Reading mutations in a nanobody against lipoyl synthase

The target is lipoyl synthase from the FCB group of bacteria, possibly a single domain of the enzyme. The site lies on helices that set exposed isoleucines among polar and mostly acidic charged residues.

Target sequence: MILGDVCTRACGFCAVKTGKPTWNDPLEPFRTAMAVKKMKLKHVVITSVDRDDIKNDFGASIWEKTIREIHKYVPDCTVEVLTPDFRGDKSLLKKVFNAKPEIFSHNVECVERISKVVRTQADWKRSLNVLRYSSDHGLLTKTGIMVGLGETSDEVIKTMEEVHDVGVSIFTIGQYLQPTKNHLKVKSYITEDIFDQYKNIGIEIGFDIVESGPLVRSSYHADEQARLAIK

Starting binder, a 120-residue nanobody: QVQLQESGGGLVQPGGSLRLSCAASGFTFSDAMMYWVRQAPEKGLEWVSTIDKGGSGTYYKDSVKGRFTVSRDNAKNTLYLQMNSLKPEDAAQYYCATHIKEGGITNKYRGQGTQVTVSS

Modelled complex:
């Protein structure tokens, strides 16, 4: 995690720690690259806390530099970024895209109907536009949702079609678990059979990779996804 | 071993109907989800419909919802697609498909296809 705490994502690395917010550190990209190098990672997933308090670019320059530093000091390591939407600002997104992460990820989080309850319609469209901009820029593009929030299977499948139409190649589906009592309640626990149905439908829709299961998160099998998708 | 054979394609005028069939063999049909996909000239494969193992769970691409009905007869190992209110954009080679887990690996199978042509 960057923009507050250093967090690199390999399978073991992300499972160990989440960072907490800190102040700005101009050496964060370099230290992130040195940590990746020292761990001899073949694939890293970079995430951050939200930093809307960084008025000029919402942290986009730190994202850009972090990607470039990892490529510079660890050229054999593939970089996946899981980014915020940067308020849909195309010029800020291009800073990240031009650093050429091997995988660009931005989660749509849930189906549109439920997204409108906790986000605006503009936020849904913004997330789809971010994914489209990434795909149009030629990046391998990834998104994911959580299920069990009261969505229907038709809504999940429609979401898969919509994100595929904007150029998403890698799709993940996991079980929503309530983070705190102030978040949406779990409406249902989705069965393994239904996750398998979603996986196979996603493959037929045309995703290169679909991960679908109760324990699936954006980082799930990320290094294997990178090896299969980049080749 | 695994074989999927589509039939029932043909020439139909806009607004017309066709019923496609897919005869399946070489696997336990009642244990497999089944899929209809299509390919129009100069286009990639496009998912059309899915039906679950028991036949009650059906899913459709938005552009065909309300016009197409997928069904299956597990006793006859046969998958069906009833296509009503056909439009010129529905003209394509139609395939049935399935995913089968074999020795821990999921393999994708697709038949040879049947041609649907929609013209005046």
């Amino acid at each position: 995690m960057i923009l507050g705490d250093v967090c690199t994502r390999a399978c073991g690395f992300c499972a160990v720690k989440t960072g907490k917010p800190t102040w700005n550190d101009p050496l964060e990209p370099f230290r992130t690259a040195m940590a990746v190098k020292k761990m001899k990672l073949k694939h890293v997933v970079i995430t951050s806390v939200d930093r809307d308090d960084i008025k000029n670019d919402f942290g986009a320059s730190i994202w850009e530099k972090t990607i470039r530093e990892i490529h510079k000091y660890v050229p054999d390591c593939t970089v996946e970024v899981l980014t915020p939407d940067f308020r849909g600002d195309k010029s800020l997104l291009k800073k990240v895209f031009n650093a050429k992460p091997e995988i660009f990820s931005h989660n749509v989080e849930c189906v549109e109907r439920i997204s409108k309850v906790v986000r605006t319609q503009a936020d849904w469209k913004r997330s789809l536009n971010v994914l489209r901009y990434s795909s149009d820029h030629g990046l391998l593009t990834k998104t994911g949702i959580m299920v069990g929030l009261g969505e229907t299977s038709d809504e999940v499948i429609k979401t898969m079609e919509e994100v595929h139409d904007v150029g998403v190649s890698i799709f993940t589906i996991g079980q929503y678990l309530q983070p705190t009592k102030n978040h949406l309640k779990v409406k249902s626990y989705i069965t393994e059979d239904i996750f398998d149905q979603y996986k196979n439908i996603g493959i037929e829709i045309g995703f290169d990779i679909v991960e679908s299961g109760p324990l699936v998160r954006s980082s799930y099998h990320a290094d294997e996804q990178a090896r299969l998708a980049i080749k | 071993q695994v074989q999927l054979q589509e039939s029932g394609g043909g020439l139909v005028q806009p607004g017309g109907s066709l019923r496609l069939s897919c005869a399946a063999s070489g696997f336990t049909f009642s244990d497999a989800m089944m899929y209809w996909v299509r390919q129009a000239p100069e286009k990639g494969l496009e998912w059309v419909s899915t039906i679950d193992k028991g036949g009650s769970g059906t899913y459709y691409k938005d552009s065909v919802k309300g016009r197409f009905t997928v069904s299956r007869d597990n006793a006859k190992n046969t998958l069906y697609l009833q296509m009503n209110s056909l439009k010129p954009e529905d003209a394509a080679q139609y395939y049935c498909a399935t995913h089968i887990k074999e020795g821990g690996i999921t393999n994708k199978y697709r038949g040879q296809g049947t041609q649907v042509t929609v013209s005046s």

Residues are numbered sequentially along each chain, not by an antibody scheme. Every structure and binding change here comes from a computational prediction, not a measurement. Each round mutates the working design, meaning the best binder so far, and is compared with it.

Round 1 changes Thr50 to Leu in CDR2, where the threonine rests against the target's Ile201. Should we expect better or worse binding? Worse: predicted binding drops, and the starting design stays. The variant cannot be placed reliably on the target, so there are no contacts to interpret. Leucine suits an isoleucine neighbour chemically, but it may need more room than this position offers.

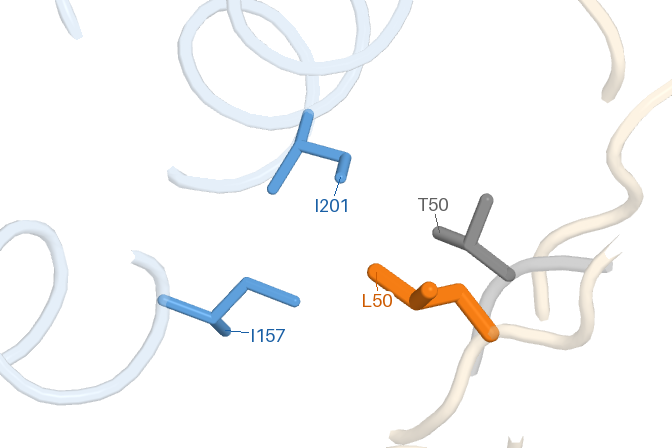
Thr50 to Leu near target Ile157 and Ile201, with the old side chain gray, the new one orange and target residues blue. These views use one predicted model apiece and draw its polar contacts as dashes; the text goes by what most predictions agree on, which may be fewer bonds.

Round 2 changes Tyr35 to Phe in CDR1. The tyrosine lies against the target's Asn200, Ile201 and Glu204. Is predicted binding impaired? Not at all; it is greatly enhanced, and this becomes the working design. Phenylalanine touches the same residues, so the contacts alone do not explain the gain. The mutation removes only a hydroxyl, which may have been crowded or buried without a good partner.

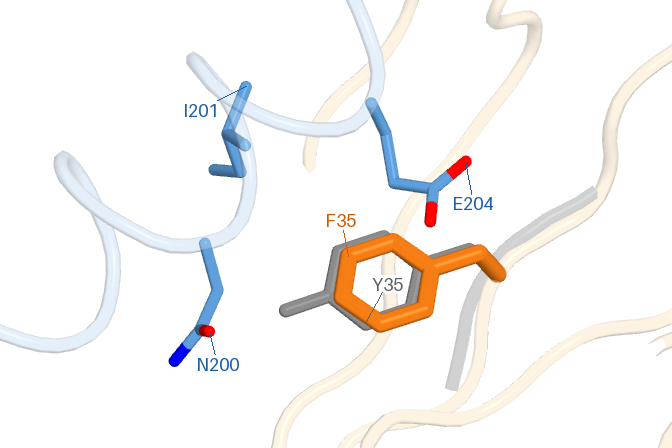
Tyr35 to Phe beside target Asn200, Ile201 and Glu204.

Round 3 changes Tyr59 to Ile in CDR2. The tyrosine contacts the target's Ile157, Gln197 and Ile201, with a hydrogen bond to Gln197. Is modelled binding weaker or stronger? Weaker, so Tyr59 stays. The binder adopts a different pose, with Ile59 against the target's Leu228. A short, branched side chain probably cannot replace the ring's reach and polar tip.

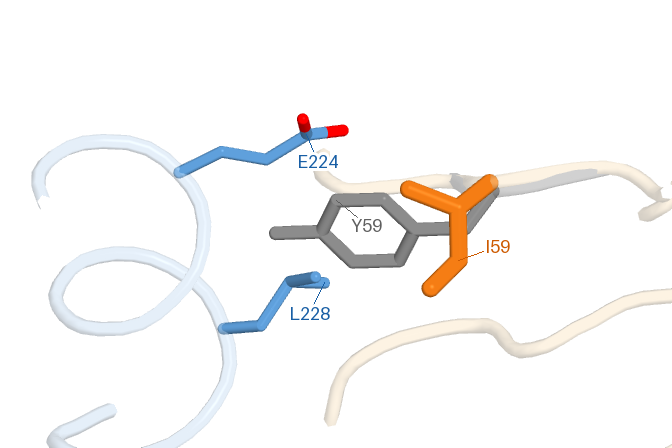
Tyr59 to Ile with target Glu224 and Leu228, the old binder laid onto the new pose.

Round 4 changes Tyr59 to Asn, replacing the same ring beside the target's Ile157, Gln197 and Ile201. Is this variant predicted to be the better binder? No, it is predicted to be worse and is set aside. Asn59 touches Ile157 and hydrogen bonds to the target's Asp154, but the binder's Lys65 loses its salt bridge to that aspartate. The new bond apparently cannot repay the loss of the bridge and the ring's broader packing.

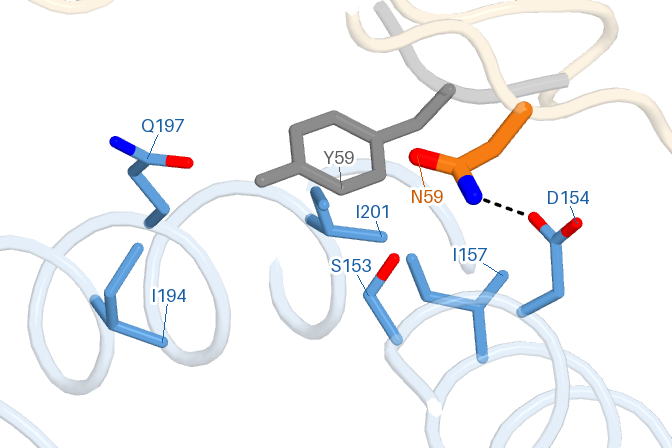
Tyr59 to Asn among target Ser153, Asp154, Ile157, Ile194, Gln197 and Ile201.

Round 5 combines Phe35 to Tyr with Thr50 to Trp. Both old residues touch the target's Ile201, and Phe35 also meets Asn200 and Glu204. Is the pair tolerated without loss of predicted affinity? No, the loss is large, and neither mutation is kept. No dependable pose emerges. Restoring tyrosine undoes round 2, but the starting design had a pose with Tyr35, which suggests that tryptophan adds trouble of its own by crowding position 50.

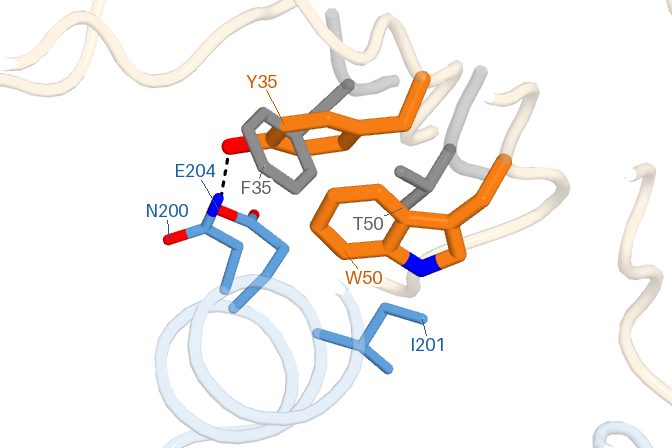
Phe35 to Tyr and Thr50 to Trp near target Asn200, Ile201 and Glu204.

Round 6 changes Met33 to Trp in CDR1, where methionine touches the target's Gln197 and Asn200. How does this alter recognition of the target? Predicted recognition improves, and Trp33 joins Phe35 in the working design. Trp33 lies against the target's Ile194 and Gln197, and the binder's Lys53 gains a salt bridge to Asp193. The binder's Tyr59 picks up Asp154 but loses its hydrogen bond to Gln197, and both it and Trp47 leave Ile201. The broad indole surface and new bridge plausibly outweigh those losses.

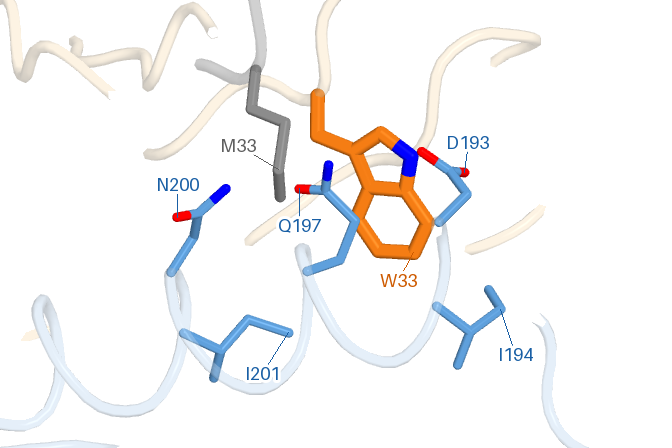
Met33 to Trp among target Asp193, Ile194, Gln197, Asn200 and Ile201.

Round 7 pairs Trp33 to Ser with Lys108 to Asn. The tryptophan covers the target's Ile194 and Gln197, while the CDR3 lysine forms a salt bridge with Glu204. If we ordered this variant, should we expect better or worse binding? Far worse, so the working design stands. The prediction settles on no trustworthy arrangement. Removing either a large ring or a complementary charge could hurt, and this round cannot separate them.

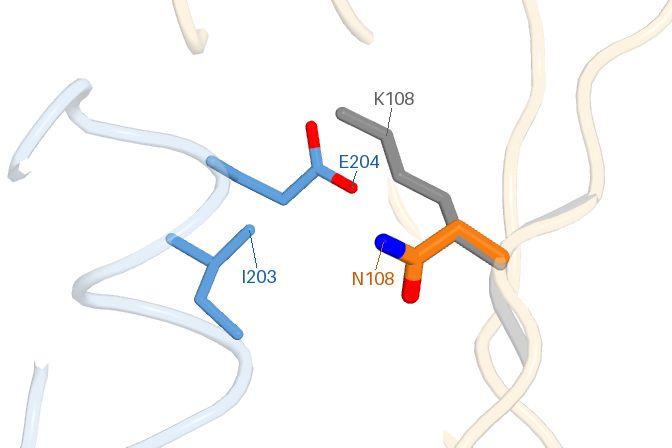
Lys108 to Asn near target Ile203 and Glu204, the variant laid onto the earlier design's pose.

Round 8 pairs Thr58 to Asn in CDR2 with Thr106 to Gln in CDR3. The threonines only graze the target, at Asp154 and Asn200 respectively. Is computed binding impaired? Yes, and both threonines stay. Asn58 makes no consistent contact, while Gln106 merely brushes the target's Asp196 and Asn200. Such marginal contacts do not explain the decline or show which mutation causes it.

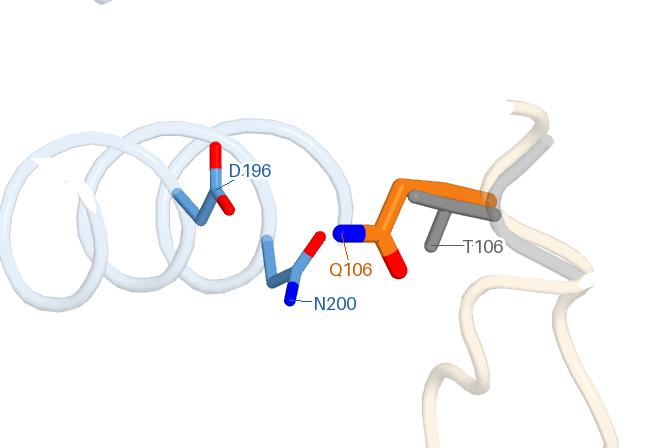
Thr106 to Gln beside target Asp196 and Asn200.

Round 9 changes Trp33 to Tyr, exchanging the aromatic side chain that meets the target's Ile194 and Gln197. Is predicted binding weaker or stronger? Much weaker, and Trp33 remains. The variant's placement is too uncertain to assign contacts. Aromatic character alone seems insufficient here, and the size and shape of the indole probably matter.

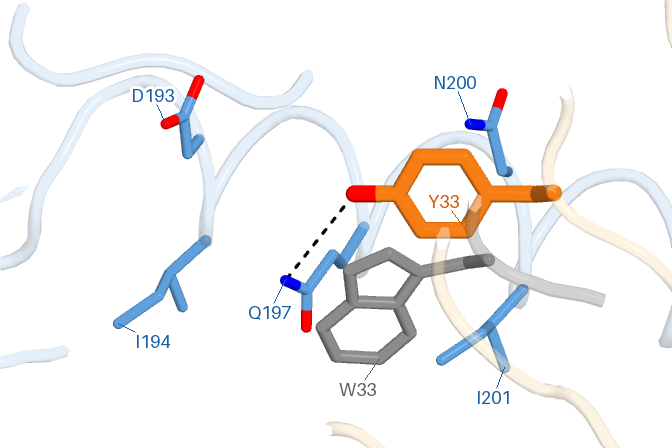
Trp33 to Tyr among target Asp193, Ile194, Gln197, Asn200 and Ile201.

Round 10 combines Phe35 to His with Tyr59 to His. Phe35 contacts the target's Asn200, Ile201 and Glu204, and Tyr59 now contacts its Ser153, Asp154 and Ile157. Is the variant predicted to bind better? Yes, and both histidines enter the working design. His35 touches only Glu204, while His59 keeps the tyrosine's neighbours and adds a hydrogen bond to Asp154. The binder's Trp33 also reaches Ile201, and its Asp62 forms a salt bridge with the target's Lys158. Smaller polar rings may let the surfaces fit more closely, though this round alone credits neither mutation.

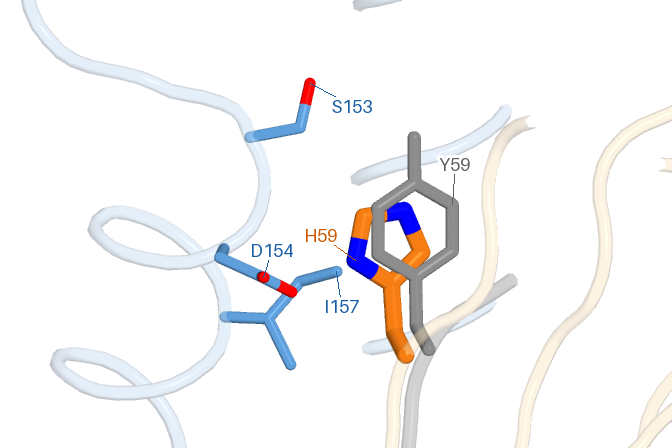
Tyr59 to His beside target Ser153, Asp154 and Ile157.

Round 11 combines Trp33 to His with Thr50 to Ile. Trp33 spans the target's Ile194, Gln197 and Ile201, and Thr50 touches Ile201. Are these mutations tolerated? No, predicted affinity falls sharply, and both are dropped. His33 touches Gln197 and hydrogen bonds to the target's Asp193, while Ile50 meets Gln197 and Ile201. Despite added packing by the binder's His35, its His59 leaves Asp154 and its Asp62 loses the bridge to Lys158. A smaller ring at 33, extra bulk at 50, or both may disturb the fit.

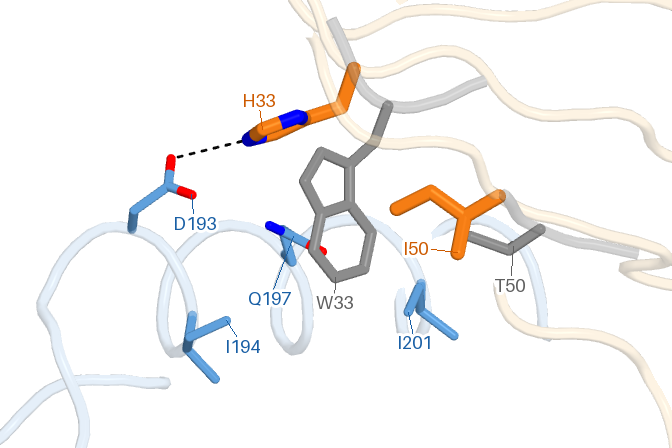
Trp33 to His and Thr50 to Ile near target Asp193, Ile194, Gln197 and Ile201.

Round 12 changes His59 to Arg. The histidine sits against the target's Ser153, Asp154 and Ile157, hydrogen bonding to Asp154. What happens to modelled recognition? It worsens greatly, so His59 stays. Arginine touches Ser153 and Ile157 and hydrogen bonds to Ser153, but makes no salt bridge with Asp154. The binder's Asp62 also loses Lys158. A positive charge looks attractive beside an aspartate, yet this side chain may be too long to use it.

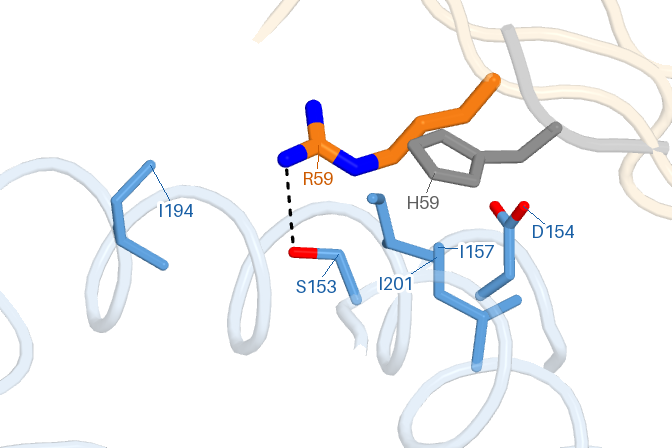
His59 to Arg among target Ser153, Asp154, Ile157, Ile194 and Ile201.

Round 13 changes His59 to Tyr, again at the target's Ser153, Asp154 and Ile157. Is binding expected to be better or worse? Worse, and the working design is unchanged. Tyrosine keeps those neighbours but lacks the hydrogen bond to Asp154. Because the binder retains His35, this comparison isolates a benefit of His59, probably its combination of ring packing and a well-placed hydrogen bond.

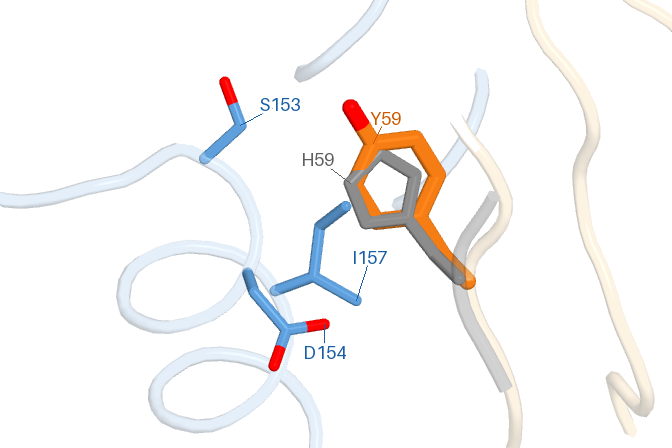
His59 to Tyr beside target Ser153, Asp154 and Ile157.

Round 14 changes Trp33 to Met, replacing the ring over the target's Ile194, Gln197 and Ile201. Does predicted binding suffer? Yes, severely, and tryptophan is retained. Methionine touches the target's Gln197 and Asn200 but neither isoleucine. The binder's His59 trades Ser153 and Asp154 for Ile201, and its Asp62 loses Lys158. These distant changes suggest that Trp33 helps set the position of the whole binder.

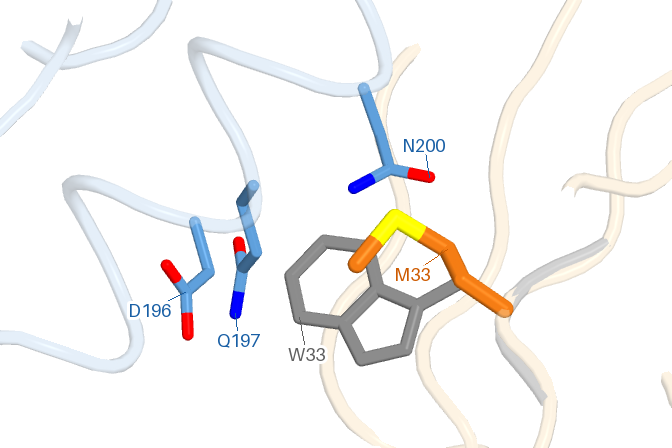
Trp33 to Met with target Asp196, Gln197 and Asn200, the old binder laid onto the new pose.

Round 15 pairs His99 to Gln with Thr106 to Gln, both in CDR3. His99 hydrogen bonds to the target's Asn200 and Glu204 and lies against Asn200 and Ile203, while Thr106 skims Asn200. Is computed binding weaker or stronger? Far weaker, so neither is kept. Gln99 retains the Glu204 bond and Asn200 contact but loses Ile203 and the bond to Asn200, and Gln106 remains peripheral. The binder's Trp33, His59 and Asp62 lose Ile201, Asp154 and Lys158 respectively. Removing the histidine ring is a plausible cause, but Gln106 also appeared in the unfavorable round 8, and neither mutation is tested alone.

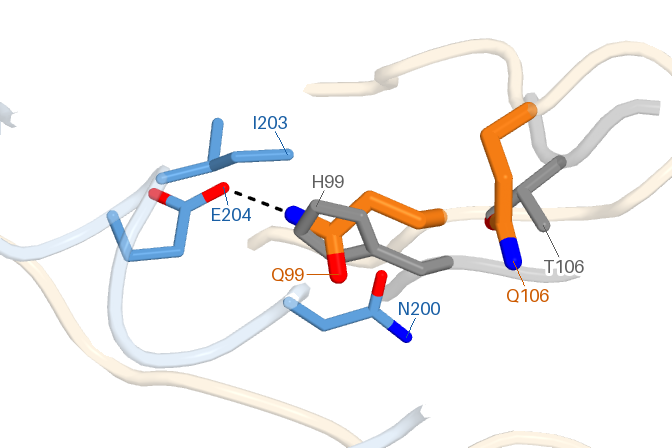
His99 to Gln and Thr106 to Gln near target Asn200, Ile203 and Glu204.

The best design overall comes from round 10 and differs from the start by Met33 to Trp, Tyr35 to His and Tyr59 to His. It is predicted to bind far better than the start, with a confidently modelled interface.

Final sequence: QVQLQESGGGLVQPGGSLRLSCAASGFTFSDAWMHWVRQAPEKGLEWVSTIDKGGSGTHYKDSVKGRFTVSRDNAKNTLYLQMNSLKPEDAAQYYCATHIKEGGITNKYRGQGTQVTVSS

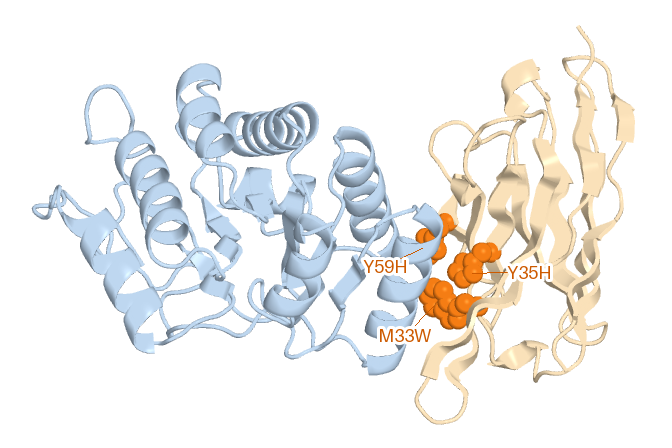
The final complex, with the target pale blue, the binder pale orange and side chains that differ from the start as orange spheres.

Against this target, the predictions favor tryptophan at binder position 33, covering the target's Ile194, Gln197 and Ile201. At 59 they favor histidine, a compact ring that meets Ile157 and hydrogen bonds to Asp154. At 35, facing Glu204, phenylalanine is preferred to tyrosine, and histidine serves in the best design, although its separate contribution is unknown. At 50, a small threonine beside Ile201 fares best among the residues tried.

The favored interface also keeps the binder's His99 bonded to Asn200 and Glu204, its framework Trp47 across Ile157, Glu161, Glu204 and Ile205, and its Val37 against Glu204. The binder's Lys61, Asp62 and Lys101 form salt bridges with the target's Glu161, Lys158 and Asp196 respectively, though no round mutates these bridging residues. The predictions argue against smaller side chains at 33, tyrosine at 35, added bulk at 50, and replacements at 59 that give up either the ring or its hydrogen bond.